# Exploring a minibinder for ribosomal protein uL5

The target is large ribosomal subunit protein uL5 from *Desulfosudis oleivorans*.

Target sequence: MSSFKEFYTTEVVPKLQETFGYKNVMQIPKLEKIVLNMGLGEAISNIKIIDSAVEELKLISGQQPVIRRARKSIAAFKLRQGMPVGCMVTLRHERMYDFFNKLVNIALPRVRDFRGISGQAFDGQGNYTLGVREQIIFPEIEYDKIDKIKGLNITIVTSVQKDDEARELLRLMGMPFKN

Starting binder sequence: DELDLADYPIEGAEDEEAAQYALFIVLQEHLTEFQETWKDEKKFVKFLTKIPGVSKKMAKAIYKFVQRVYKKVGNPYLLWRVLSRALEKKFQIN

Structure prediction before any mutation:
Amino acid sequence: MSSFKEFYTTEVVPKLQETFGYKNVMQIPKLEKIVLNMGLGEAISNIKIIDSAVEELKLISGQQPVIRRARKSIAAFKLRQGMPVGCMVTLRHERMYDFFNKLVNIALPRVRDFRGISGQAFDGQGNYTLGVREQIIFPEIEYDKIDKIKGLNITIVTSVQKDDEARELLRLMGMPFKN
Amino acid sequence: DELDLADYPIEGAEDEEAAQYALFIVLQEHLTEFQETWKDEKKFVKFLTKIPGVSKKMAKAIYKFVQRVYKKVGNPYLLWRVLSRALEKKFQIN
Repeated sequence: MSSFKEFYTTEVVPKLQETFGYKNVMQIPKLEKIVLNMGLGEAISNIKIIDSAVEELKLISGQQPVIRRARKSIAAFKLRQGMPVGCMVTLRHERMYDFFNKLVNIALPRVRDFRGISGQAFDGQGNYTLGVREQIIFPEIEYDKIDKIKGLNITIVTSVQKDDEARELLRLMGMPFKN
Repeated sequence: DELDLADYPIEGAEDEEAAQYALFIVLQEHLTEFQETWKDEKKFVKFLTKIPGVSKKMAKAIYKFVQRVYKKVGNPYLLWRVLSRALEKKFQIN
């Protein structure tokens, strides 16, 4: 068990039970998965950016990413079916908790002019997505060794369908919501 | 919570599929810019025309399409999730 999963179990769960009055342990909000996605449209003209993005995402997540490929050709963008256009990774269990800890305690504090993230950016289904403009906020990424600045989308999927419960889960786990 | 693209065409675009893919690029690579501009036609259109291959006419068609989907879903954060899932199914494979 990662130390951060232990933190969730010992510190976060009791506070959620107290706040919402859950009757059944299965009702208590938890993280289900975290999806990291890098869209790489530049790959059409610079295929090497896919290789670097895969390596960077692997370092950030601790898991081998999947290359996302074009399902169909789009002439307007010179896109051919099967071309790599991005990469993604889905984190669960221990790697998910390790990544969440790194995200909230190391990466987000390194964002330039960081003032917090929106506490209202839930989708009505208990999921939260944030965009990261620069992968360099992650400690595994060395600025002087990258080929370019790349952003990624981070989607946090929770076990609950209500945004207020999901928000409190993420807040207690250390999400730096503003306001 | 599922968007059927057949029921929600991007009207006013000469190339509907190109318009759909342009929006997909935005959601995959420029999510923050989408979130900051999608309600404001002038800002959103200005941003979209910076993407190679996106005309002003296409950008306006995309804007109107996003507004139509927003009327259906009502939640701005569900909006991009619904759009992303529908466009991912059309344009990407694992």

All structures and effects described here are predicted by computation, and none has been checked in an experiment.

## 1. A18→I + E33→K

With the starting binder as the reference, what does A18→I + E33→K do? It is expected to hurt badly, and the mutant is dropped. Binder I18 presses against target A76 and F77, which alanine only grazes, while K33 gives up a faint contact with target R133. Crowding at 18 or a positive charge near that arginine could be responsible.

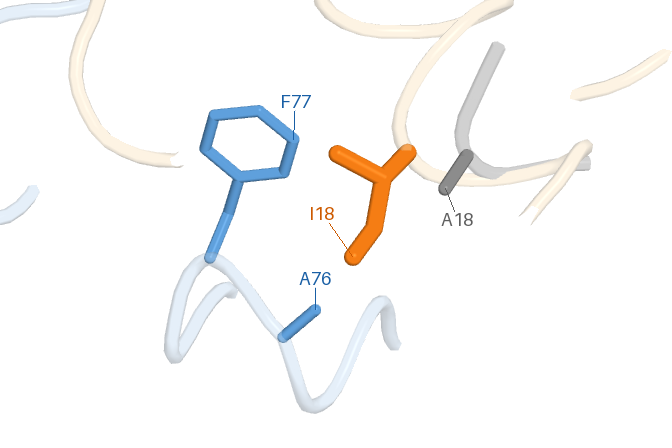
A18→I is shown with the old side chain gray, the new one orange and target A76 and F77 blue. These views use one predicted model apiece and draw its polar contacts as dashes; the text follows the consensus of the predictions, so the two can differ.

## 2. Y21→F + E33→V

How does the binder take Y21→F + E33→V? Little change is expected, so the reference stays. Phenylalanine keeps tyrosine's contacts with target I74, F77 and L79 and adds I44, suggesting that this hydrophobic patch does not need the hydroxyl. Valine, like glutamate, only brushes target R133.

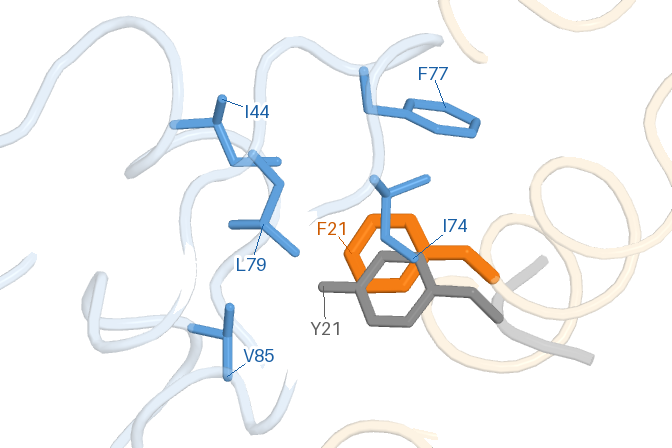
Y21→F appears with target I44, I74, F77 and L79.

## 3. K89→T + I93→M

What follows from K89→T + I93→M, near the binder's C-terminus? The pair is expected neither to help nor to hurt, and is not kept. Threonine loses a hydrogen bond from the binder backbone to target R71. Methionine preserves backbone pairing with target R69 and packing along R69 to R71, and its backbone adds a bond to target R68. Reliance on main-chain bonds may make position 93 tolerant.

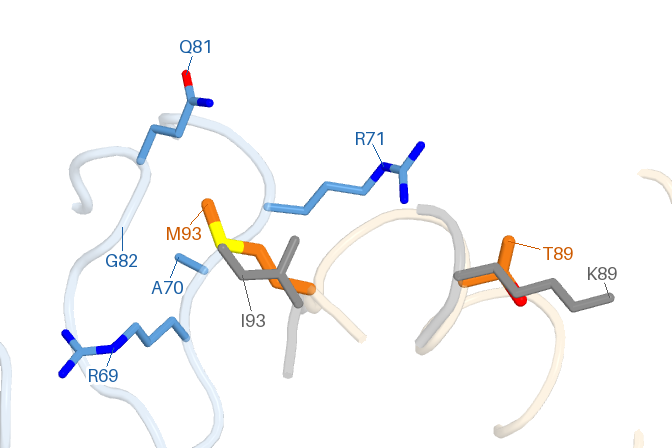
K89→T + I93→M is drawn beside target R69, A70 and R71.

## 4. Y21→M + Q92→R

Does Y21→M + Q92→R change the outlook? It is expected to hurt severely, and the reference holds. There, binder Y21 rests on the hydrophobic patch, while Q92 hydrogen-bonds to target R68. The mutant cannot be placed reliably on the target, so its contacts are unknown. Losing the ring and bringing a positive charge toward target arginines are both plausible causes.

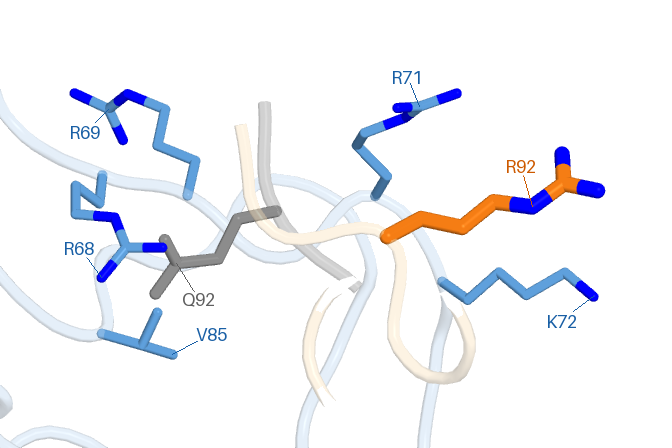
Q92→R is shown with target R68, R69, R71, K72 and V85.

## 5. R81→V + Q92→L

What if two polar residues turn hydrophobic, in R81→V + Q92→L? This is expected to help, and the mutant becomes the reference. Valine still touches target D123 but cannot form arginine's salt bridge. Leucine loses glutamine's hydrogen bond to target R68 and its contact with target V85, yet still lies against R68. It may suit that arginine's hydrocarbon stem, though the contacts do not clearly explain the gain.

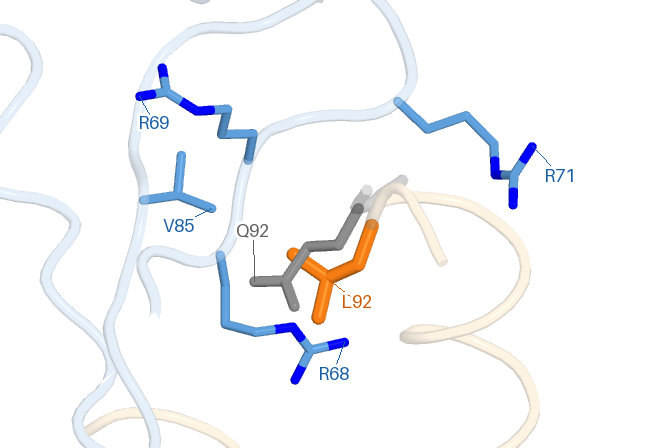
Q92→L appears alongside target R68, R69, R71 and V85.

## 6. T32→Y + V81→R

How does T32→Y + V81→R compare? It is expected to make no real difference and is set aside. Tyrosine replaces threonine's hydrogen bond to the target G131 backbone with packing there, still touching target R133. Arginine restores the salt bridge to target D123 and bonds to target Q125. Two losses may offset this: binder E29 leaves target L40, and binder E36 no longer pairs with target R133.

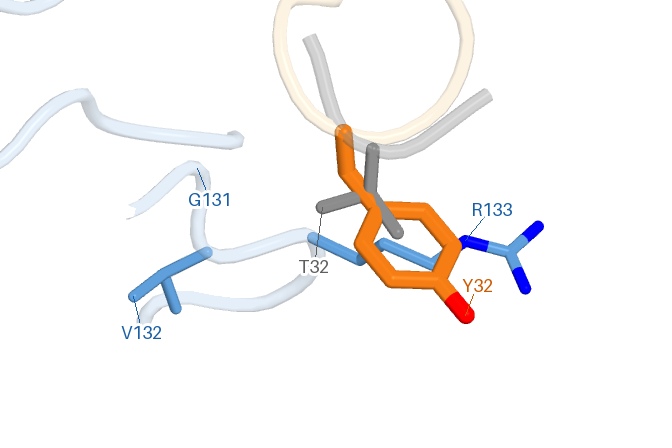
T32→Y is drawn with target G131, V132 and R133.

## 7. Y21→L + T32→L

What do two leucines bring, in Y21→L + T32→L? They are expected to hurt greatly, so neither is adopted. Binder L21 touches the same three target residues as tyrosine, and L32 keeps contact with target R133 but loses the bond to target G131. These modest changes hardly explain so large a drop, although a branched side chain may cover the hydrophobic patch less well than a flat ring.

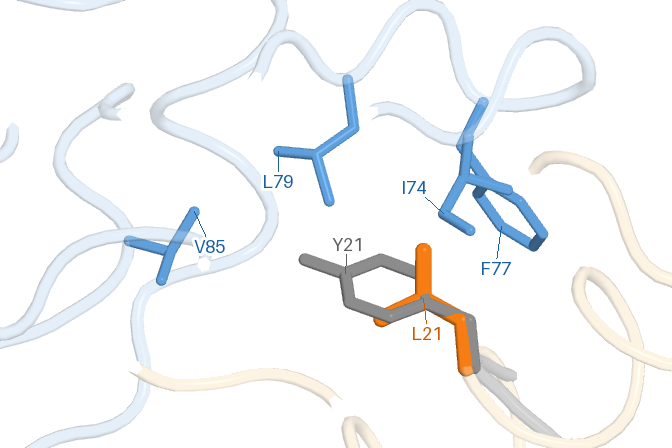
Y21→L is shown among target I74, F77, L79 and V85.

## 8. E29→Q + V81→R

Where does E29→Q + V81→R leave the design? Its expected standing is level with the reference, which remains. Glutamine keeps glutamate's contacts with target G39, L40 and G41 and adds hydrogen bonds to target E42. Binder I25 and H30 also reach E42, and binder R81 again pairs with target D123. Added polar contacts may only repay the cost of shedding water.

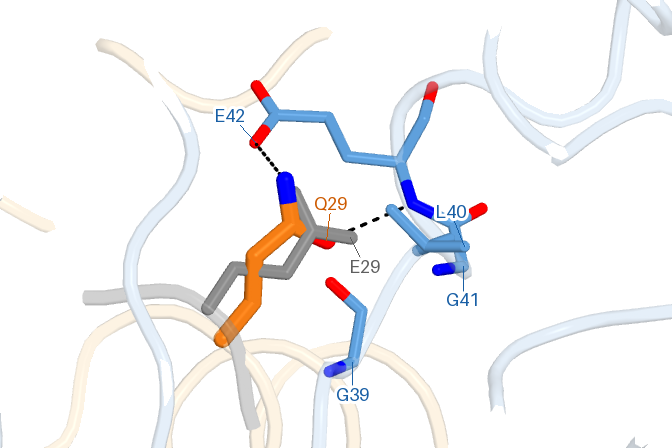
E29→Q appears beside target G39, L40, G41 and E42.

## 9. T32→L + W80→T

What is the effect of T32→L + W80→T? Next to none is expected, and the reference is unchanged. Leucine lies against target G131 and R133 without threonine's hydrogen bond. Replacing tryptophan removes its contact with target T129, and binder L78 leaves target D123, so neither contact seems essential. Because T32→L is tolerated here, Y21→L becomes the likelier cause of the drop in mutant 7.

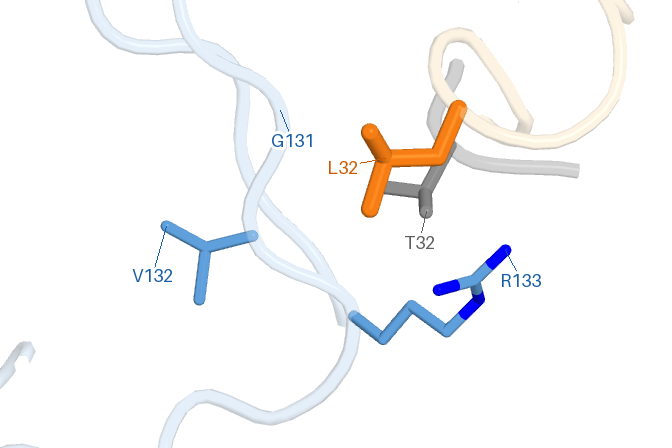
T32→L is shown with target G131, V132 and R133.

## 10. Y77→G + V81→R

How does the binder's fifth helix respond to Y77→G + V81→R? Together the mutations are expected to help, and both enter the reference. Tyrosine packs against target Q120 and A121, whereas glycine only skims that loop. Binder W80 shifts from target T129 to A121, and binder R81 regains its salt bridge with target D123. Restoring arginine brings no net gain in mutants 6 and 8, so removing bulk at 77 may let the helix settle better, though that mutation is never tested alone.

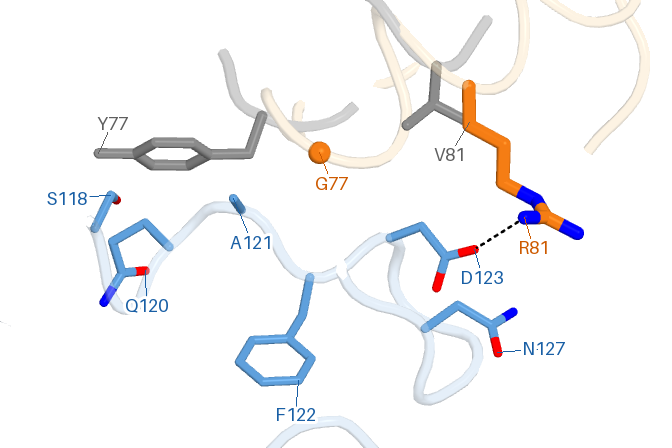
Y77→G + V81→R is drawn with target Q120, A121, F122 and D123.

## 11. L27→D + L78→I

Does L27→D + L78→I shift the balance? The expected effect is neutral, so the pair is left behind. Binder position 27 bonds to target N153 through its backbone, which aspartate can do as well as leucine. Isoleucine keeps the contact with target D123 and adds G124, while binder R81 and R85 reach target Q125, all without evident benefit.

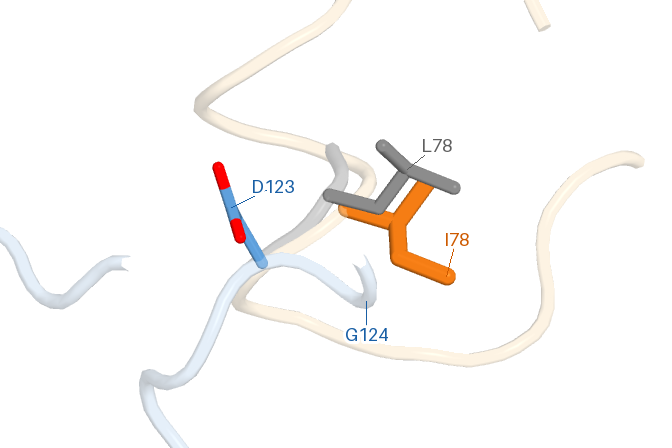
L78→I appears next to target D123 and G124.

## 12. Y21→I + E33→H

What happens with Y21→I + E33→H? This mutant is expected to hurt substantially and is discarded. Isoleucine touches target I74 and F77 but, unlike tyrosine, misses L79. Histidine rests against target R133 without the salt bridge that glutamate makes in the current reference. Either loss could matter, though the result fits the pattern of poor outcomes whenever position 21 lacks its ring.

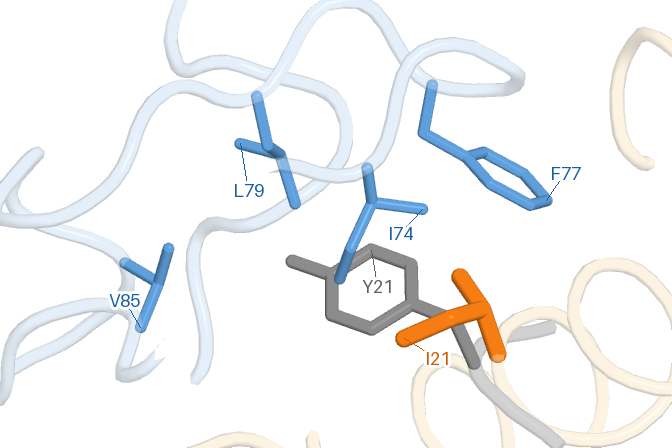
Y21→I is shown with target I74, F77, L79 and V85.

## 13. D15→S + I25→L

How does D15→S + I25→L fare? It is expected to match the reference, which stays in place. Serine loses only a glancing contact with target A76, and leucine meets target F77 as isoleucine does. Binder E17 stops packing against target K72 at no apparent cost. Either hydrophobic isomer seems adequate at 25.

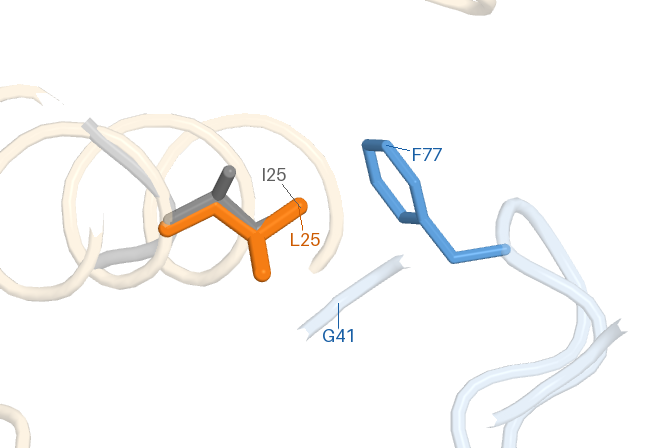
I25→L is drawn beside target G41 and F77.

## 14. T32→Y + L78→K

What comes of T32→Y + L78→K? The combination is expected to help, making it the new reference. Tyrosine again trades a hydrogen bond for packing across target G131 and R133, while lysine touches target D123 more lightly than leucine. Binder Q35 and R81 gain hydrogen bonds to the target backbone at G131 and D123, respectively, although binder E36 loses its salt bridge. Since T32→Y gives no net gain in mutant 6, the benefit may depend on lysine or on the changed surroundings.

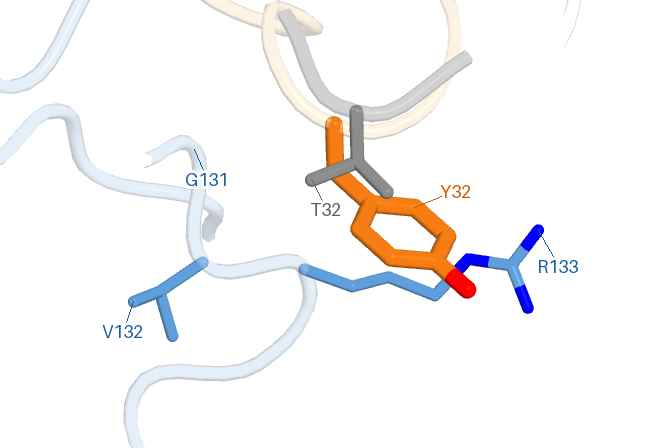
T32→Y appears with target G131, V132 and R133.

## 15. A6→E + I93→V

What does A6→E + I93→V offer? No appreciable change is expected, and the reference is retained. Neither residue at binder position 6 makes lasting contact with the target. Valine loses isoleucine's contact with target A70 but keeps those with R69 and R71, including the backbone pairing that may matter most here.

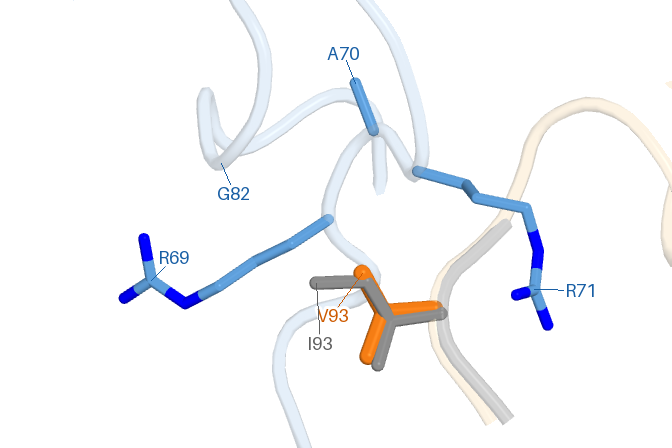
I93→V is shown beside target R69, A70, R71 and G82.

## The resulting design and what the predictions favor

Mutant 14 is the best overall. It carries T32→Y + Y77→G + L78→K + Q92→L, with position 81 back at its original arginine. It is predicted to be far better than the starting binder, with a confidently modelled interface.

Final binder sequence: DELDLADYPIEGAEDEEAAQYALFIVLQEHLYEFQETWKDEKKFVKFLTKIPGVSKKMAKAIYKFVQRVYKKVGNPGKLWRVLSRALEKKFLIN

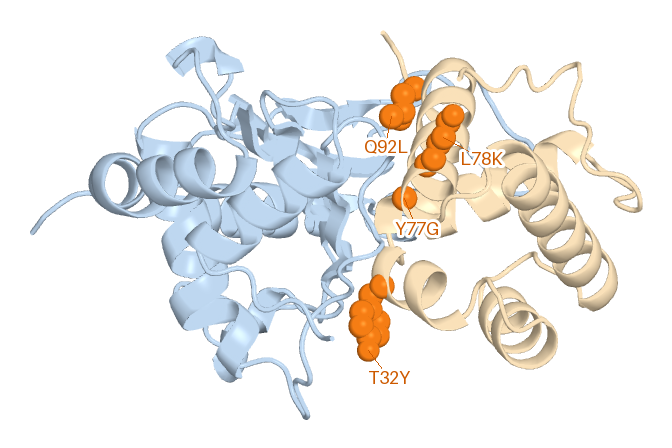
The final complex shows the target in pale blue and the binder in pale orange, with side chains that differ from the start as orange spheres.

The predictions favor an aromatic ring, tyrosine or phenylalanine, at binder position 21 against target I74, F77 and L79, supported by isoleucine or leucine at 25. At the binder's tail, F91 and residue 93 pair with the backbone of target R71 and R69. Isoleucine, methionine and valine all appear acceptable at 93, and the best design places leucine at 92 against target R68.

Around these anchors, the favored design matches charges: binder E17, E33 and E88 meet target K72, R133 and R68, and binder R81 meets target D123, though those at 33 and 81 appear replaceable. Binder Q28, E29 and Q35 bond to the target backbone. Tyrosine at 32, glycine at 77 and lysine at 78 are favored in combination, with their separate contributions unresolved.

Above all, the predictions discourage a non-aromatic residue at 21. They also suggest caution with positive charges at 33 or 92, which face target arginines, and with extra bulk at 18, although each of these warnings rests on paired mutations.